# Side chains at a minibinder's interface with a YCII-related protein

The target was a YCII-related domain-containing protein from Microbacteriaceae, possibly a single domain of it. Its site combined a helical surface with neighbouring strands and loops.

Target sequence: MKFMLMVFTDRDDLRARPPEWAERLAAFMVRFDDELAHSGELVASEVLEFGEDATLVDRHGGTHRGSFSGTTKPLARFWVVRVPDESRAIELAAQVAEVVGSAVEVRQVWEASHRP

Starting minibinder, 67 residues: GDDDDDDRRIKSIRIRELDDGRYIVRVSYEDSSEEEEFRIDEEQYARLLYMWPQEAVRRLRRARRAQ

All structures were computed, and every effect on binding came from a calculated interface score rather than a measurement.

In the starting model, the binder's first strand laid I13 and I15 against the target helix containing A22 and A26. Binder I10 and P53 met the same helix further along, and R9 formed a salt bridge with target D34. Binder L49 and Y50 shared target L14, while W52 reached the target strand around V47. Each variant was made from the incumbent, the best design so far, and compared with it.

## The second helix and its adjoining loop

Y45→F was predicted to weaken binding. The tyrosine, on the binder's second helix, had only grazed target R17, P18, P19 and A22. Phenylalanine keeps the ring but lacks the hydroxyl, which suggested a role for that polar group, although the variant could not be placed reliably.

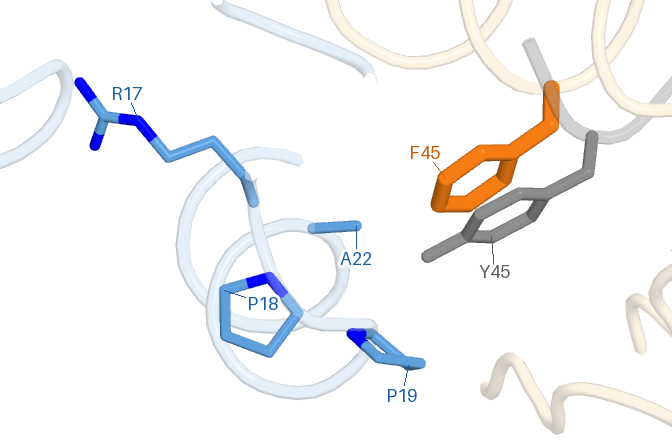
Y45→F beside target R17, P18, P19 and A22, with the old side chain gray, the new one orange and target residues blue. These views use one predicted model apiece and draw its polar contacts as dashes; the text goes by what most predictions agree on, which may be fewer bonds.

Y50→W left the score essentially unchanged and was not kept. This loop tyrosine had rested against target L14, V47, F50 and A76, with a backbone hydrogen bond to R77. A larger aromatic ring apparently offered no advantage, but its placement was uncertain.

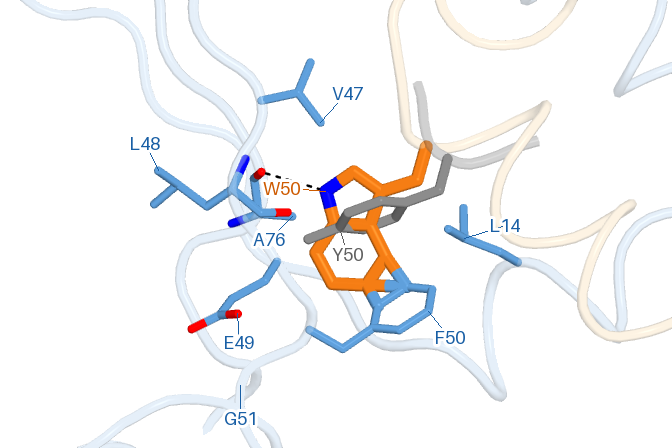
Y50→W near target L14, V47, F50 and A76.

The combination K11→L, Y45→R, L49→A and Y50→A was inferior by the score. Binder K11 had no stable partner, whereas L49 and Y50 had both covered target L14. Shortening them plausibly cost hydrophobic contact, but Y45 was lost too, and no dependable model showed which change mattered.

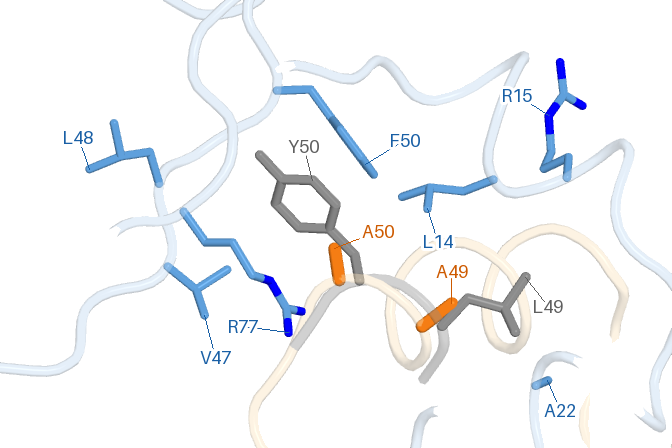
Y50→A and L49→A, overlaid on the earlier design's pose, near target L14, A22, V47, F50 and R77.

## The first strand and the loop contacts

I15→K was predicted to impair binding. The isoleucine had fitted against target P19, A22 and E23, with a backbone hydrogen bond to E23. Lysine might in principle pair with that glutamate, but the result suggested that branched, nonpolar bulk suited the spot better. The new geometry remained unresolved.

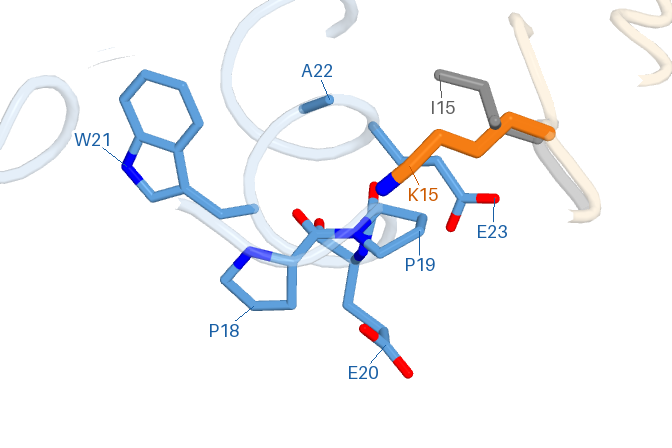
I15→K, overlaid on the earlier design's pose, beside target P19, A22 and E23.

Together, I10→V, K11→T, L49→A and P53→G scored about level with the incumbent, which stayed. They trimmed side chains that had touched target L14, A22, A26, M29 and V30. Without a trustworthy pose, the contacts could not explain this tolerance.

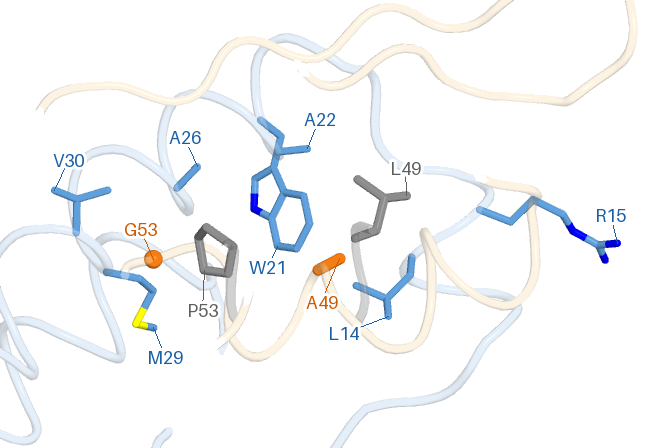
L49→A and P53→G with target L14, A22, A26, M29 and V30.

A variant carrying R9→M, I10→V, R14→N and W52→K was predicted to bind more weakly. Methionine could not preserve the salt bridge to target D34, and lysine replaced a ring that had lain along S45 to V47 and hydrogen-bonded to D33 and S45. Binder I10 had met target V30, and R14 had only brushed target E23. The variant's pose was uncertain, and the loss could not be assigned to one mutation.

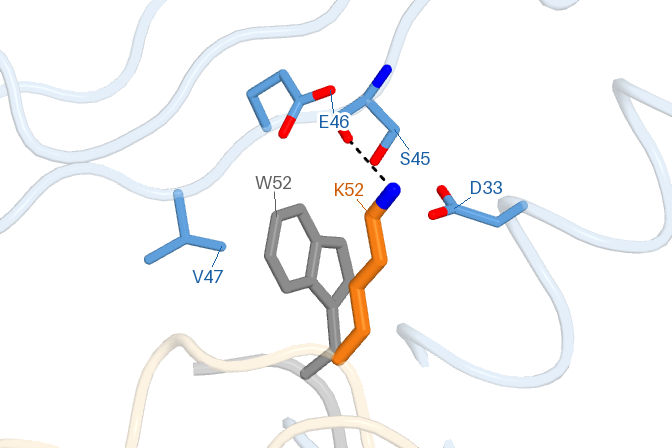
W52→K near target D33, S45, E46 and V47.

On its own, R9→H made little difference to predicted binding, and the starting design remained the incumbent. Histidine is shorter than arginine and mostly uncharged, so the salt bridge to target D34 seemed dispensable, though no reliable model confirmed this.

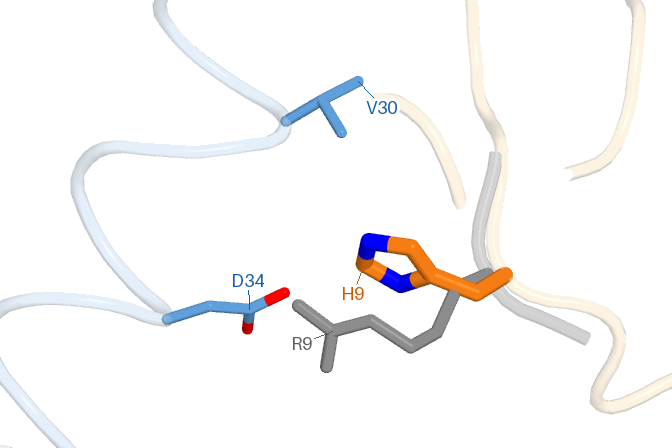
R9→H beside target V30 and D34.

The pair I13→V and V57→A was superior by the score and became the incumbent. Valine retained the strand's contact with target A26, while position 57, in the third helix, had no persistent target contact before or after. The contacts did not account for the gain.

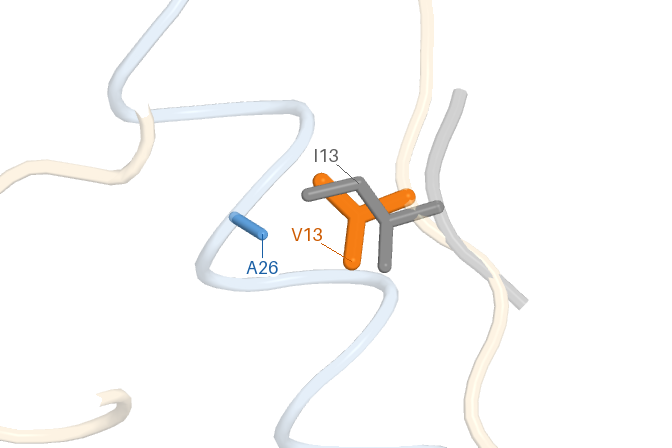
I13→V next to target A26.

## The face toward target L14 and R77

Y50→L was predicted to bind far more tightly and was carried forward. In the incumbent, tyrosine had lain against target L14, L48, F50 and A76. Leucine kept L14 and A76, settled against R77, and restored the backbone hydrogen bond to R77 seen in the starting model. A compact aliphatic side chain probably fitted this patch better than an aromatic ring.

The change also reached elsewhere. Binder Y45 gained hydrogen bonds to the backbone of target R17 and P18, binder Y23 met target P19, and W52 let go of target S45. This suggested that the binder had reseated itself.

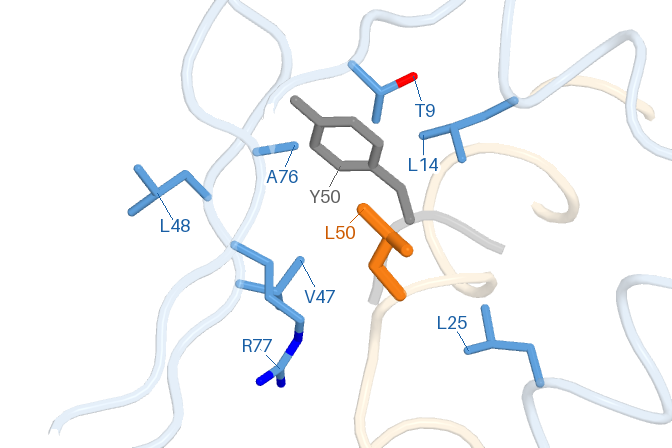
Y50→L among target L14, L25, V47, L48, A76 and R77.

S28→G, E43→D, W52→Q and A57→V together brought no clear change in the score and were dropped. Glutamine hydrogen-bonded to target D33 and the M29 backbone, where tryptophan had by then made only glancing contact. However, the shorter D43 kept the salt bridge to target R11 and lost the one to R15, and binder R47 came close to the like-charged R11. Gains and losses may have cancelled. Positions 28 and 57 made no lasting target contact.

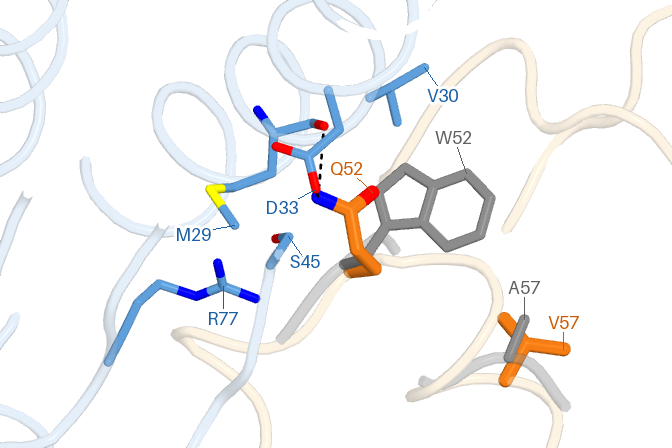
W52→Q and A57→V with target M29, V30, D33, S45 and R77.

With E42→Q and Y45→R, the design was predicted to bind worse. Glutamine added hydrogen bonds to target R15. Arginine bonded to the backbone of target L14 and R17, but gave up the tyrosine's bond to P18 and its packing against R17 and A22. Binder L50 gained target V47, while A46 lost target F50. Alongside Y45→F, this suggested that position 45 benefited from both ring and hydroxyl, although the arginine was not tested alone.

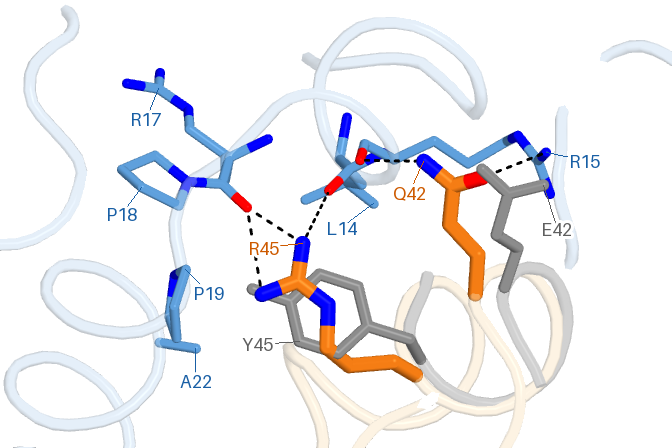
Y45→R and E42→Q beside target L14, R15, R17, P18 and A22.

The set R22→D, E42→A, L49→A and W52→S was predicted to improve binding and gave the new incumbent. Binder position 22 stayed off the target, and positions 42 and 52 remained marginal. A49 kept target W21 but no longer reached L14 or A22, and binder I10, Y23 and A46 also lost contacts. These losses did not explain the improvement, and no single mutation could be credited.

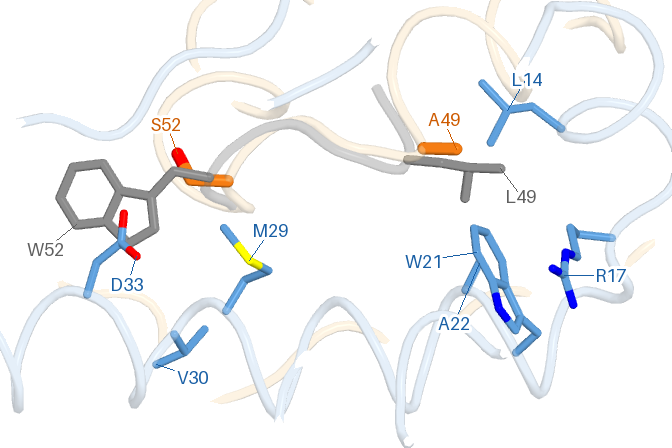
L49→A and W52→S near target L14, W21, A22, M29 and D33.

## The strand's periphery and the loop at position 50

R16→K was neutral by the score and was not adopted. The arginine had only skimmed target P19, and lysine kept the charge without finding a regular partner.

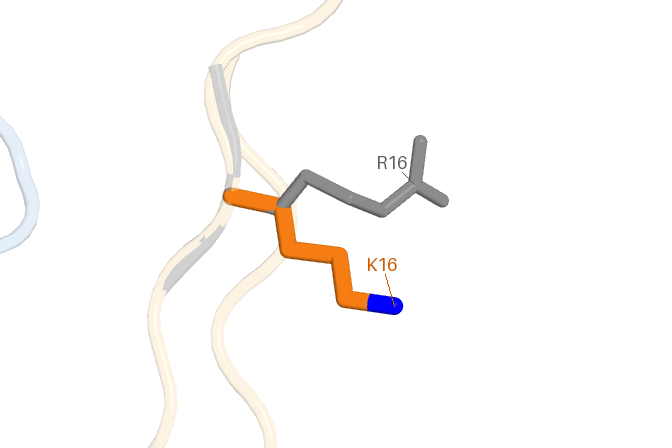
R16→K, with no target residue close enough to draw.

Pairing R16→V with L50→M left predicted binding about the same, so the incumbent stood. Valine did not engage the target. Methionine kept target L14 and R77, including the backbone hydrogen bond, and exchanged V47 and A76 for V7. A flexible nonpolar chain thus appeared able to stand in for leucine.

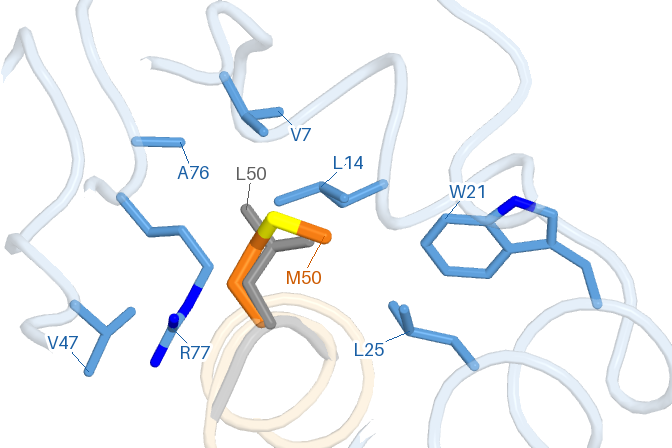
L50→M among target V7, L14, V47, A76 and R77.

R16→L scored on a par with the incumbent and was set aside. Leucine also found no consistent target contact, suggesting that neither charge nor hydrophobicity mattered much here.

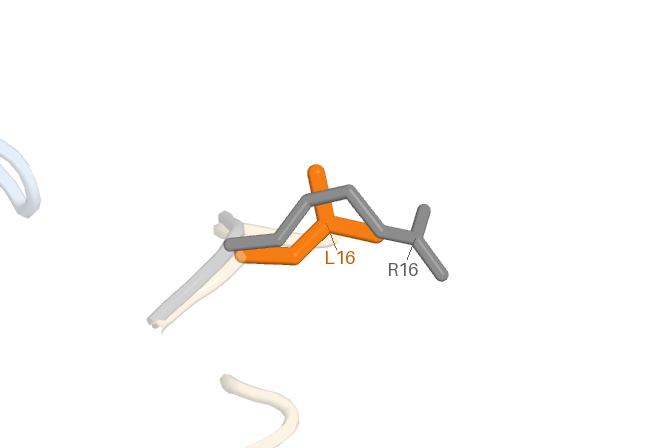
R16→L, with no target residue within drawing range.

A42→E with L50→Q was predicted to weaken binding greatly and was discarded. Glutamate, like alanine, hardly reached target R15. Glutamine kept target L14, R77 and the backbone hydrogen bond but lost V47 and A76, while binder Y23 regained target P19. Since earlier incumbents had carried E42, the likelier cause was a polar amide in a largely nonpolar patch, though the mutations were not separated.

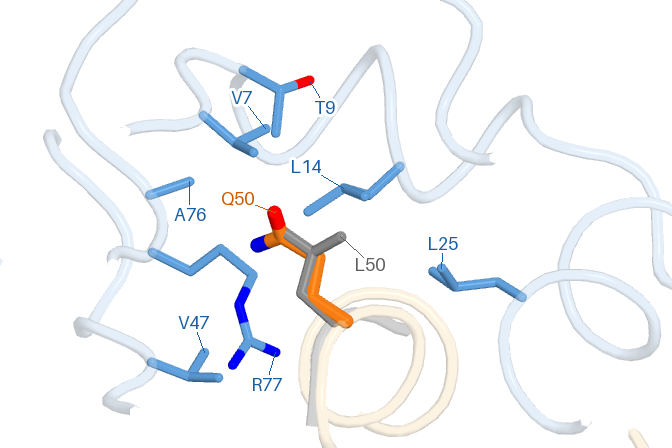
L50→Q among target L14, L25, V47, A76 and R77.

## The interface as a whole

The best design carried I13→V, R22→D, E42→A, L49→A, Y50→L, W52→S and V57→A. It was predicted to bind far better than the start, and its interface was modelled with confidence.

Final sequence: GDDDDDDRRIKSVRIRELDDGDYIVRVSYEDSSEEEEFRIDAEQYARLALMSPQEAARRLRRARRAQ

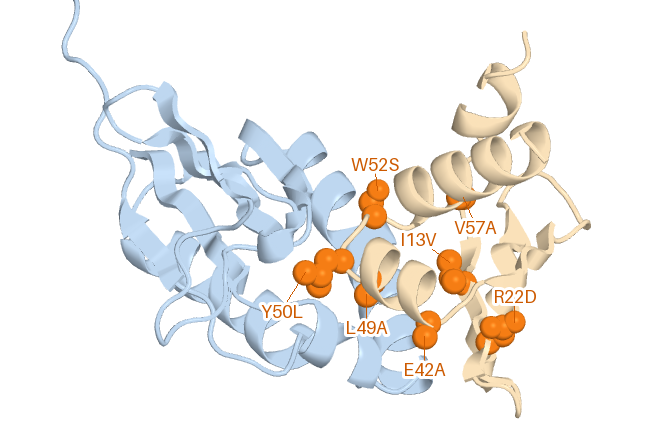
The final complex, with the target pale blue, the binder pale orange and side chains that differ from the start as orange spheres.

Above all, the predictions favored an aliphatic side chain at binder position 50, seated against target L14, V47, A76 and R77 with a backbone hydrogen bond to R77. Leucine served well, and methionine appeared comparable. They also favored tyrosine at 45, bonding to the target backbone at R17 and P18, and nonpolar isoleucine at 15 against target P19, A22 and E23.

Around these, binder V13 and P53 covered the target helix from A26 to V30, and E43 paired with target R11 and R15, though their separate contributions were not established. Small residues sufficed at binder positions 42, 49 and 52, and positions 9 and 16 tolerated the substitutions tried. The predictions argued against an aromatic ring or, probably, a polar amide at 50, against lysine at 15, and against replacing the tyrosine at 45.